Antibody Fv mutations against a putative Shiga-like toxin A subunit

The target, a putative Shiga-like toxin A subunit from Enterobacterales: MKKAFVFLLGFPMLAQASDYNCAAVGSMMEDALFTAITRDLKIEANSIQRNNTKIEHLGIYPVGKPYAKQLGHVDFQADKNQSGKTFFPEDEYVMTNFENGARTITAKYTYMNKSGRRDVFIATSVMNADECSVRFNGYLTLSREF

The starting antibody Fv: VH: QVQLVQSGAEVKKPGESVKVSCKASGYTFTIYYMHWVRQAPGQGLEWMGWIYPKDGDTQYNEKFKGRVTITADKSTSTAYMELSSLRSEDTAVYYCARQKGPDFYWGQGTTVTVSS VL: DIQMTQSPSSLSASVGDRVTITCKASQNNPEYTAWYQQKPGKAPKLLISSATTLASGVPSRFSGSGSGTDFTLTISSLQPEDFATYFCQQLSRSSVTFGQGTKVEIK

Predicted starting complex, target first:
């Protein structure tokens, strides 16, 4: 006979304020995705049964300083290109993507219309301890049936 | 905890200069704009300018150009505002304010009284 | 420069009243409008960020709304500690400007 007493003390840890709630329908991230796809792809918003959306969580990763610098530089340049001036210094655009435990969140969204046809996207945002979507990083189209 | 602690009250005569200090703590001083804003008695808030402490770049309200100098000392995390050629209408409370994102977070204010 | 015209300049109200303060920008101000509370002898305190976002630690009776040139601060049920002066503020890439202030006094 081997083994062993397995120690059993821990309570199951309840999920922390679930980080994947930041991908839910109606979250800042999903609202940004929904707005982008209906605008960019000219999908009529009322044709989508948004409450029936399937969401697959693909991962949460720390942003890391090099990626925060990349994102911040892009946003700084975009702001500067409008008038030669910016609202904030470049390092602040960087820090927005790095501070407060900043992480990327990525999920796959399957939207359905009334006919049961499916459009599938992957979307990602930067989230932190205070906000579900500090920066929407865009989406990839995997498939469209409508 | 973020704090901005300003130097004490000043009494000046017309034609003199005043230099107000603002010591910052609890955040990375060098990478956020620091603003100076004043408020005359019974009046609204009037923006004077900002400094970016990392490189010393400044922008001033045109009303104060030529009289105001904003500086920063990175080693002590302290910003300074100097206003020269003082007039009685420069009597006000002078605030420093850190900008984080679009929002201002204020020091306690420094009363400057210019009496003839 | 974007001017911020605030109204009313003062108002009298009782505890429990709904209070509405407005601010009008001289041009479209699509980016950043904020509301600050100031009590006598004290520095301004942030209430509302970016027109609508309640700042950390601010009671939910405060709310902000508006877009374009018209912005509103609402206190749904005035409390004794809310008697103060309120300022709107805009941030643009080239300047910062404030409304003239609204003094909220005890009726």
């Amino acid at each position: 006979m081997k083994k062993a007493f397995v120690f059993l003390l821990g309570f199951p840890m309840l999920a922390q304020a679930s980080d994947y709630n930041c991908a839910a329908v109606g979250s800042m991230m999903e609202d940004a995705l929904f707005t982008a796809i209906t605008r960019d792809l000219k999908i009529e918003a009322n044709s989508i049964q948004r409450n029936n959306t399937k969401i697959e969580h693909l991962g949460i990763y720390p942003v890391g300083k090099p990626y925060a610098k990349q994102l911040g530089h892009v946003d700084f340049q975009a702001d500067k290109n409008q008038s030669g001036k910016t609202f904030f210094p470049e390092d602040e655009y960087v820090m927005t993507n790095f501070e407060n435990g900043a992480r990327t969140i990525t999920a796959k969204y399957t939207y359905m219309n009334k006919s049961g046809r499916r459009d599938v996207f992957i979307a990602t945002s930067v989230m932190n301890a205070d906000e579900c979507s500090v920066r929407f990083n865009g989406y990839l189209t995997l498939s469209r049936e409508f | 905890q973020v704090q901005l602690v300003q130097s004490g009250a000043e009494v000046k005569k017309p034609g003199e200069s005043v230099k107000v200090s603002c010591k910052a703590s609890g955040y990375t001083f060098t990478i956020y704009y620091m603003h100076w804003v004043r408020q005359a008695p019974g009046q609204g808030l009037e923006w004077m300018g900002w400094i970016y402490p990392k490189d010393g770049d400044t922008q001033y309200n045109e009303k104060f150009k030529g009289r105001v100098t904003i500086t920063a000392d990175k080693s002590t995390s302290t910003a300074y505002m100097e206003l020269s050629s003082l007039r009685s209408e420069d009597t006000a409370v002078y605030y420093c304010a850190r900008q984080k994102g679009p929002d201002f977070y204020w020091g306690q204010g420094t009363t400057v009284t210019v009496s003839s | 420069d974007i001017q911020m015209t605030q109204s009313p300049s003062s108002l009298s109200a009782s505890v429990g009243d709904r209070v509405t303060i407005t601010c009008k920008a001289s041009q479209n101000n699509p980016e950043y409008t904020a509301w600050y509370q100031q009590k006598p002898g004290k520095a301004p305190k942030l209430l509302i960020s970016s027109a609508t976002t309640l700042a950390s630690g601010v009671p939910s009776r405060f709310s902000g709304s508006g877009s374009g040139t018209d912005f509103t601060l609402t206190i749904s049920s005035l409390q004794p500690e809310d008697f103060a002066t309120y300022f709107c503020q805009q941030l643009s890439r080239s300047s910062v400007t404030f409304g003239q202030g609204t003094k909220v006094e005890i009726k």

On the target, loop residues Ser83, Lys85, Thr86, Phe87, Phe88, Pro89 and Glu99 join helical residues Asp79, Gln82, Asp91, Glu92 and Met95 to form an acidic site with a hydrophobic patch. Binder residues are always tagged VH or VL and numbered sequentially along each chain; untagged positions are the target's. All structures and effects on binding here are computed from modelled interfaces, not measured. Each variant is built on, and compared with, the best design so far, called the parent sequence.

1. Lysine goes in place of VH Tyr32, which rests on Glu92, and valine in place of VL Arg93, which salt-bridges Asp79, hydrogen-bonds to Gln82 and lies along Lys85, Thr86 and Phe87. The variant is a far poorer predicted binder, with no reliable pose. Valine lacks arginine's reach and charge, but either mutation could be responsible.

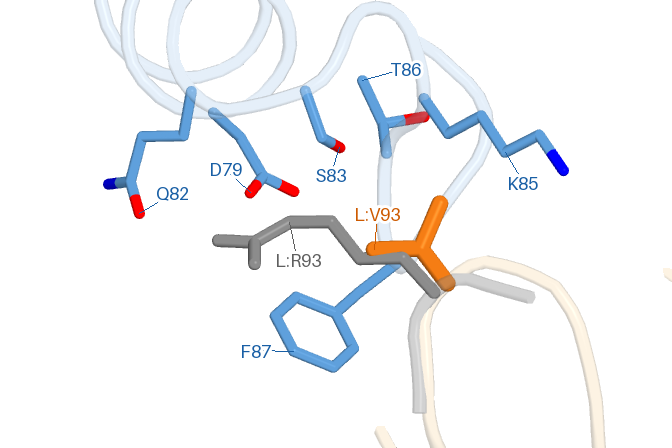
Valine in place of VL Arg93, overlaid on the parent's pose near Asp79, Gln82 and Phe87, with the old side chain gray, the new one orange and target residues blue. Each close-up shows one of several predicted models, with close polar atoms joined by dashes; the text goes by what most predictions agree on, which may be fewer bonds.

2. Lysine replaces VH Gly101, whose backbone hydrogen-bonds to Glu92, and tryptophan replaces VL Arg93, the partner of Asp79. Binding is predicted to weaken greatly, and the complex cannot be placed with confidence. Losing the arginine again is a plausible cause, though the lysine may contribute.

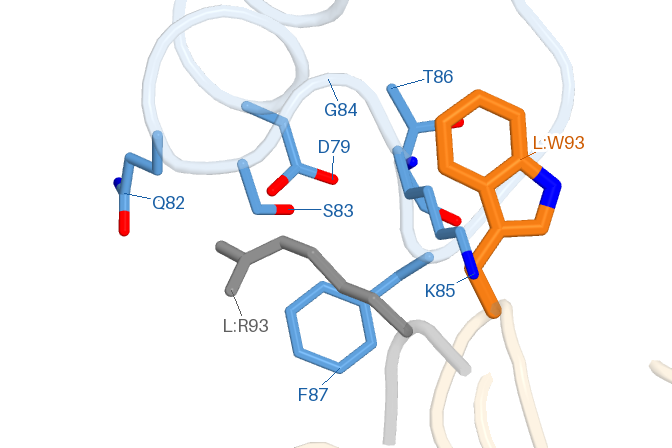
Tryptophan in place of VL Arg93, overlaid on the parent's pose near Asp79, Gln82 and Phe87.

3. Serine takes the place of VL Leu91, which sits against Phe87, and aspartate that of VL Ser92, which only grazes it. The variant is inferior by the score. Its pose is uncertain, but shedding hydrophobic surface and adding charge beside an aromatic ring could each be costly.

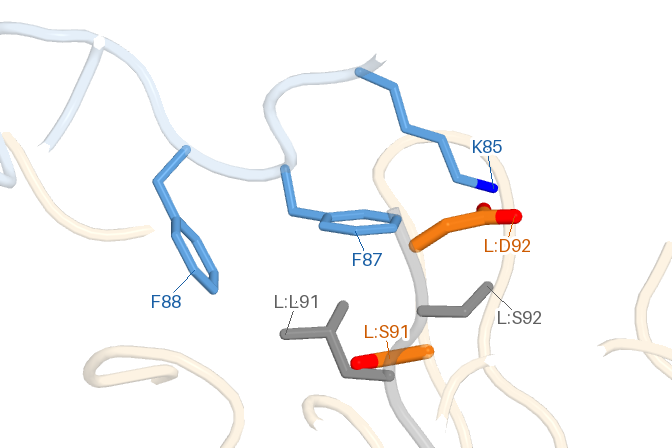
Serine in place of VL Leu91 and aspartate in place of VL Ser92, with Lys85, Phe87 and Phe88.

4. Aspartate replaces both VH Thr28, which has no consistent target contact, and VL Ser94, which brushes Lys85. This is a better predicted binder and becomes the parent sequence. VL Asp94 forms a salt bridge with Lys85, while VH Asp28 stays out of contact and VL Leu91 slips off Phe87. The new charge pair is the likelier explanation, although neither mutation is tested alone.

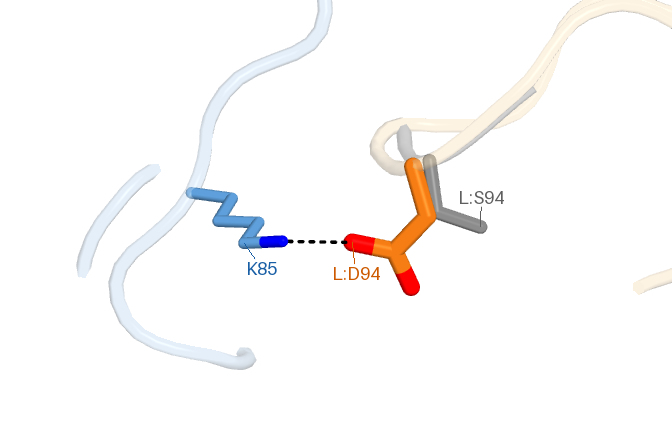
Aspartate in place of VL Ser94, beside Lys85.

5. Threonine goes in place of VH Tyr52, which contacts Pro89 and hydrogen-bonds to Asp91, and isoleucine in place of VH Pro102, which leans on Phe88. The pair is predicted to strengthen binding and is carried forward. The threonine keeps only Pro89, and the isoleucine hardly reaches Phe88. VH Ile31 gains Glu92 and VL Leu91 regains Phe87, while VL Tyr32 loses Phe88. The Fv may seat better, but the contacts do not show which mutation helps.

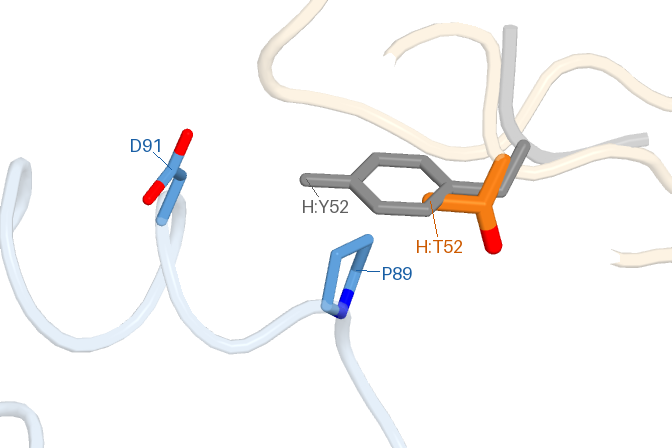
Threonine in place of VH Tyr52, with Pro89 and Asp91.

6. The sole mutation is tyrosine in place of VL Arg93, which bonds to Asp79 and Gln82 and runs along the target's loop. Predicted binding weakens. Tyrosine still covers Lys85, Thr86 and Phe87 and adds Ser83, but loses both polar links, suggesting that packing cannot substitute for them.

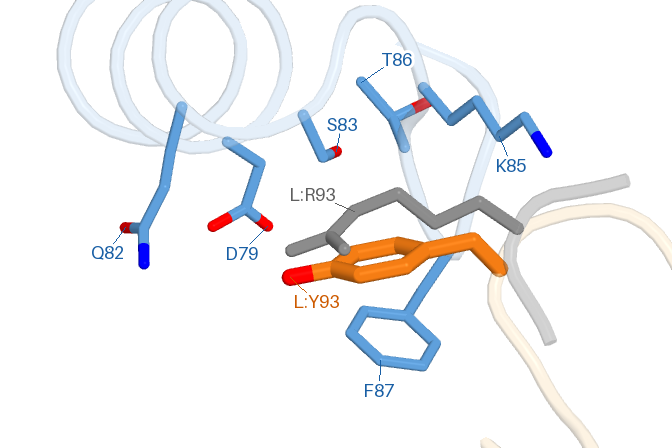
Tyrosine in place of VL Arg93, with Asp79, Gln82, Ser83 and Phe87.

7. Phenylalanine replaces VL Ser92, at the edge of Phe87. The result is a poorer predicted binder. The ring lands on Gly84, and although neighbours pick up other contacts, VL Tyr32, VL Leu91 and VH Gln99 all lose their hold on Phe87. The added bulk probably disturbs the fit around that residue.

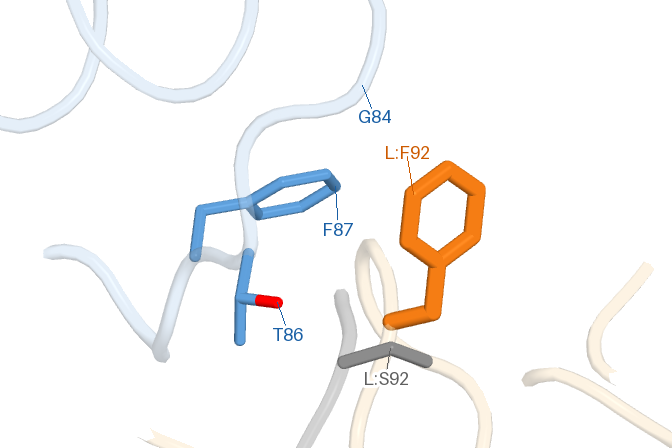
Phenylalanine in place of VL Ser92, with Gly84, Thr86 and Phe87.

8. Asparagine goes in place of VH Tyr33, which spans Phe87, Phe88 and Pro89. The variant is superior by the score and becomes the parent sequence. Asparagine touches only Pro89, and VH Gln99 loses its hydrogen bond to the Phe87 backbone, but the bridge from VL Asp94 to Lys85, which had lapsed, returns. A smaller side chain may let the target's loop settle more comfortably.

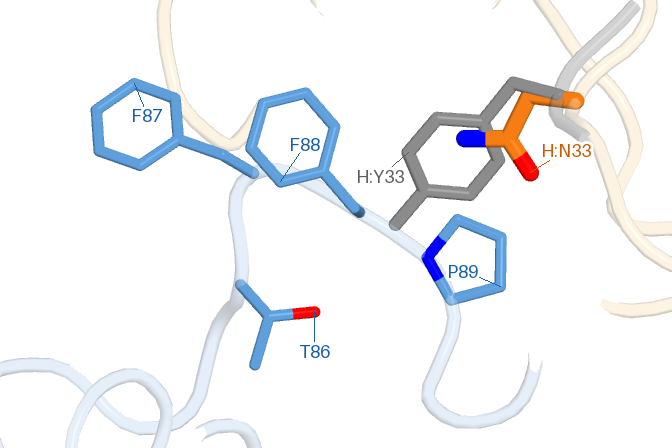
Asparagine in place of VH Tyr33, with Phe87, Phe88 and Pro89.

9. Glycine replaces VH Lys54, the salt-bridge partner of Asp91. Predicted binding is essentially unchanged, and the parent sequence stays. Glycine makes no lasting contact, so the bridge seems to add little, perhaps because water competes for both charges.

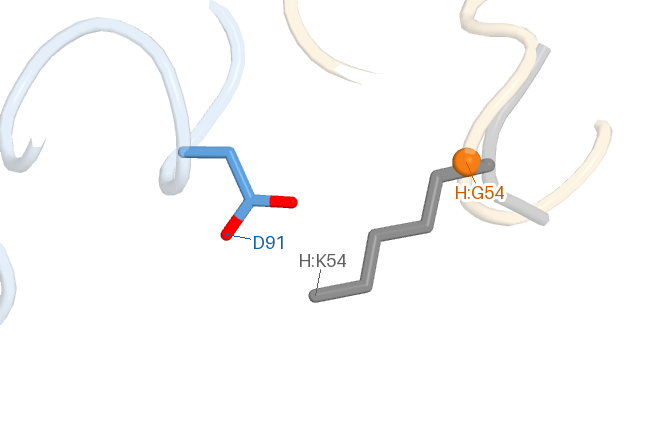
Glycine in place of VH Lys54, near Asp91.

10. Glutamine goes in place of VH Tyr32, which lies against Glu92, and proline in place of VH Lys54, which pairs with Asp91. This variant is far inferior by the score and has no dependable pose. Since glycine is tolerated at VH 54, the lost charge is an unlikely cause. Proline may distort the loop, or the tyrosine's ring may be needed.

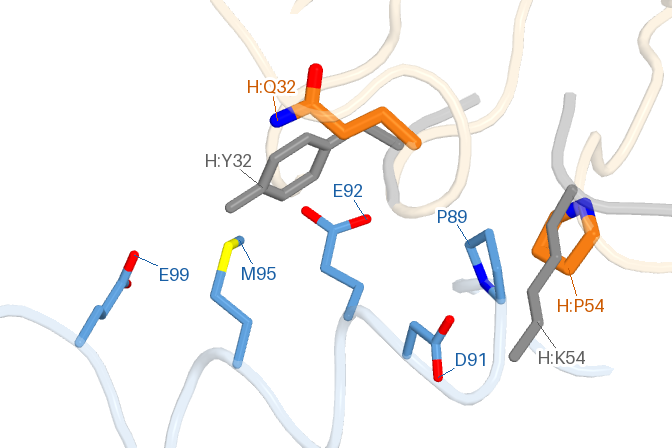
Glutamine in place of VH Tyr32 and proline in place of VH Lys54, with Asp91, Glu92 and Met95.

11. Glutamine replaces VL Tyr32 and phenylalanine replaces VL Leu91, both of which contact Phe87. The score is about level, so neither is kept. Both new residues still meet Phe87, the phenylalanine also reaches Phe88, and VL Arg93 gains a hydrogen bond to Gln82. These positions appear adaptable, though one mutation may offset the other.

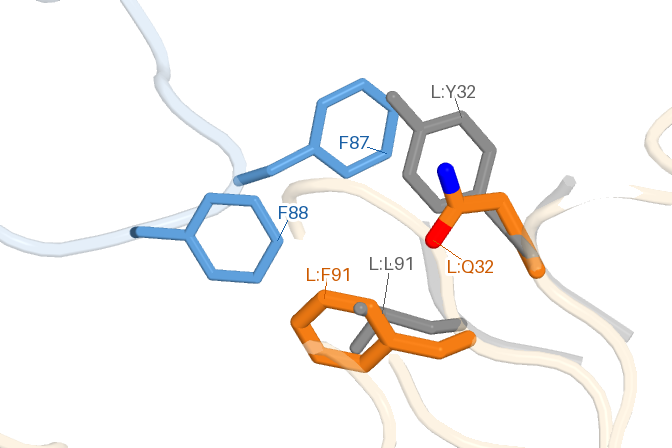
Glutamine in place of VL Tyr32 and phenylalanine in place of VL Leu91, with Phe87 and Phe88.

12. Arginine replaces both VH Ile31, which nestles against Asp91, Glu92 and Met95, and VH Ile102, which skims Phe88. The variant is a much poorer predicted binder, with no trustworthy pose. Despite the acidic surface, long charged side chains may fit badly beside Met95 or Phe88.

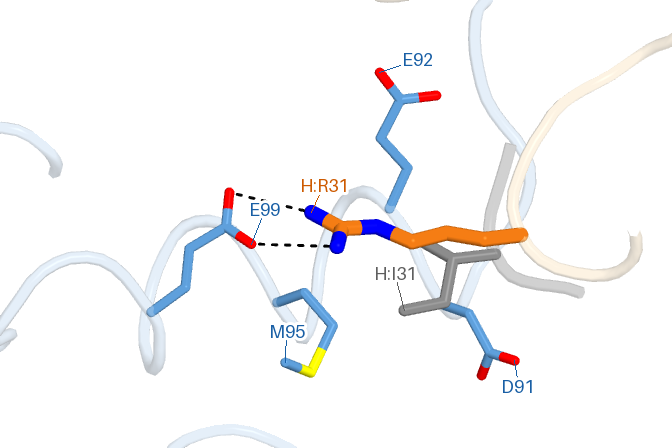
Arginine in place of VH Ile31, with Asp91, Glu92, Met95 and Glu99.

13. Lysine goes in place of VL Tyr32, on Phe87, and tyrosine in place of VL Arg93, which bridges to Asp79. The pair is predicted to weaken binding. Both keep their packing contacts, but the bridge disappears. This echoes variant 6, so the missing arginine may be explanation enough.

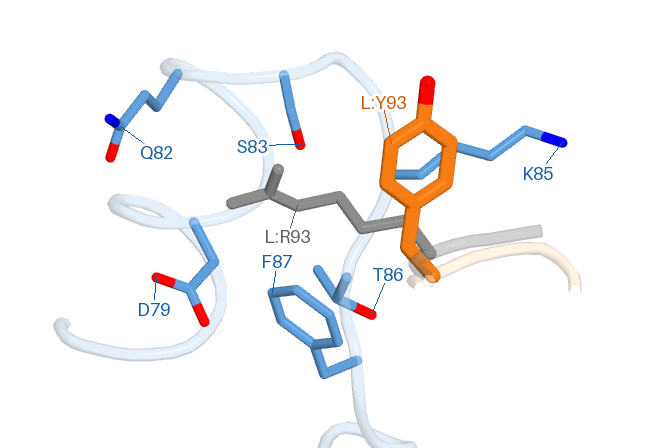
Tyrosine in place of VL Arg93, with Asp79, Lys85, Thr86 and Phe87.

14. Leucine replaces VH Thr52, which touches Pro89. The variant is inferior by the score. Leucine keeps Pro89 and VL gains contacts with Phe88 and Gln82, but VH Ile31 loses Glu92 and Met95, and VH Lys54 no longer packs against Asp91. The larger side chain may push VH away from the helix, consistent with the gain when tyrosine leaves this position in variant 5.

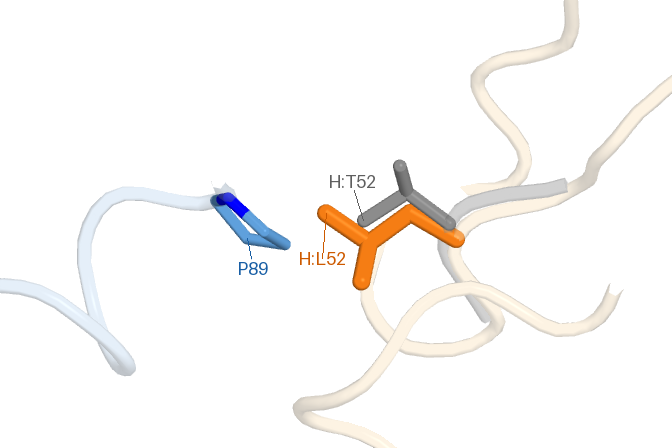
Leucine in place of VH Thr52 beside Pro89, with the old binder overlaid on the new pose.

15. Aspartate takes the place of VH Gly101, backbone-bonded to Glu92, and phenylalanine that of VL Tyr32, against Phe87. Predicted binding is comparable, and the parent sequence stands. The backbone bond survives and the phenylalanine meets both Phe87 and Phe88. Hydrogen bonds form from VH Gln59 to Lys85 and from VL Arg93 to Gln82, while VL Asp94 loses its bridge, so gains and losses may cancel.

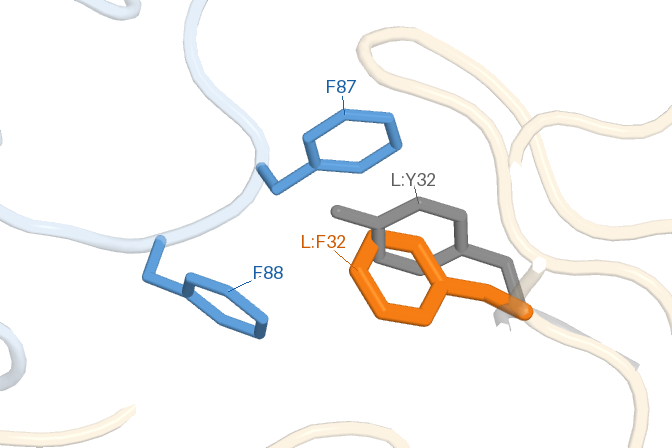
Phenylalanine in place of VL Tyr32, with Phe87 and Phe88.

The best design is variant 8, carrying VH Asp28, VH Asn33, VH Thr52, VH Ile102 and VL Asp94. It is a far better predicted binder than the start, with a moderately confident interface.

Its sequence: VH: QVQLVQSGAEVKKPGESVKVSCKASGYDFTIYNMHWVRQAPGQGLEWMGWITPKDGDTQYNEKFKGRVTITADKSTSTAYMELSSLRSEDTAVYYCARQKGIDFYWGQGTTVTVSS VL: DIQMTQSPSSLSASVGDRVTITCKASQNNPEYTAWYQQKPGKAPKLLISSATTLASGVPSRFSGSGSGTDFTLTISSLQPEDFATYFCQQLSRDSVTFGQGTKVEIK

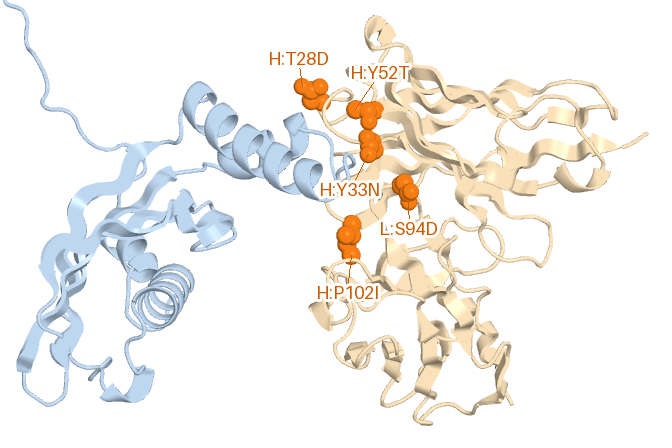
The whole final complex, with the target pale blue, the binder pale orange and side chains that differ from the start as orange spheres.

Against this target, the predictions favor arginine at VL 93, paired with Asp79, and probably aspartate at VL 94, facing Lys85. They favor covering Phe87 from VL 32 and VL 91, with a hydrophobic residue at VL 91 and a small one at VL 92. Near Pro89, compact polar side chains at VH 33 and VH 52 fare best. Along the helix, the favored design keeps VH Ile31 on Met95, VH Tyr32 and the VH 101 backbone on Glu92, and VH Lys100 paired with Glu99, though none is tested alone; the charge at VH 54 appears dispensable. The predictions argue against replacing VL Arg93, crowding VL 92 or VH 52, and assuming that an acidic surface will reward extra positive charge.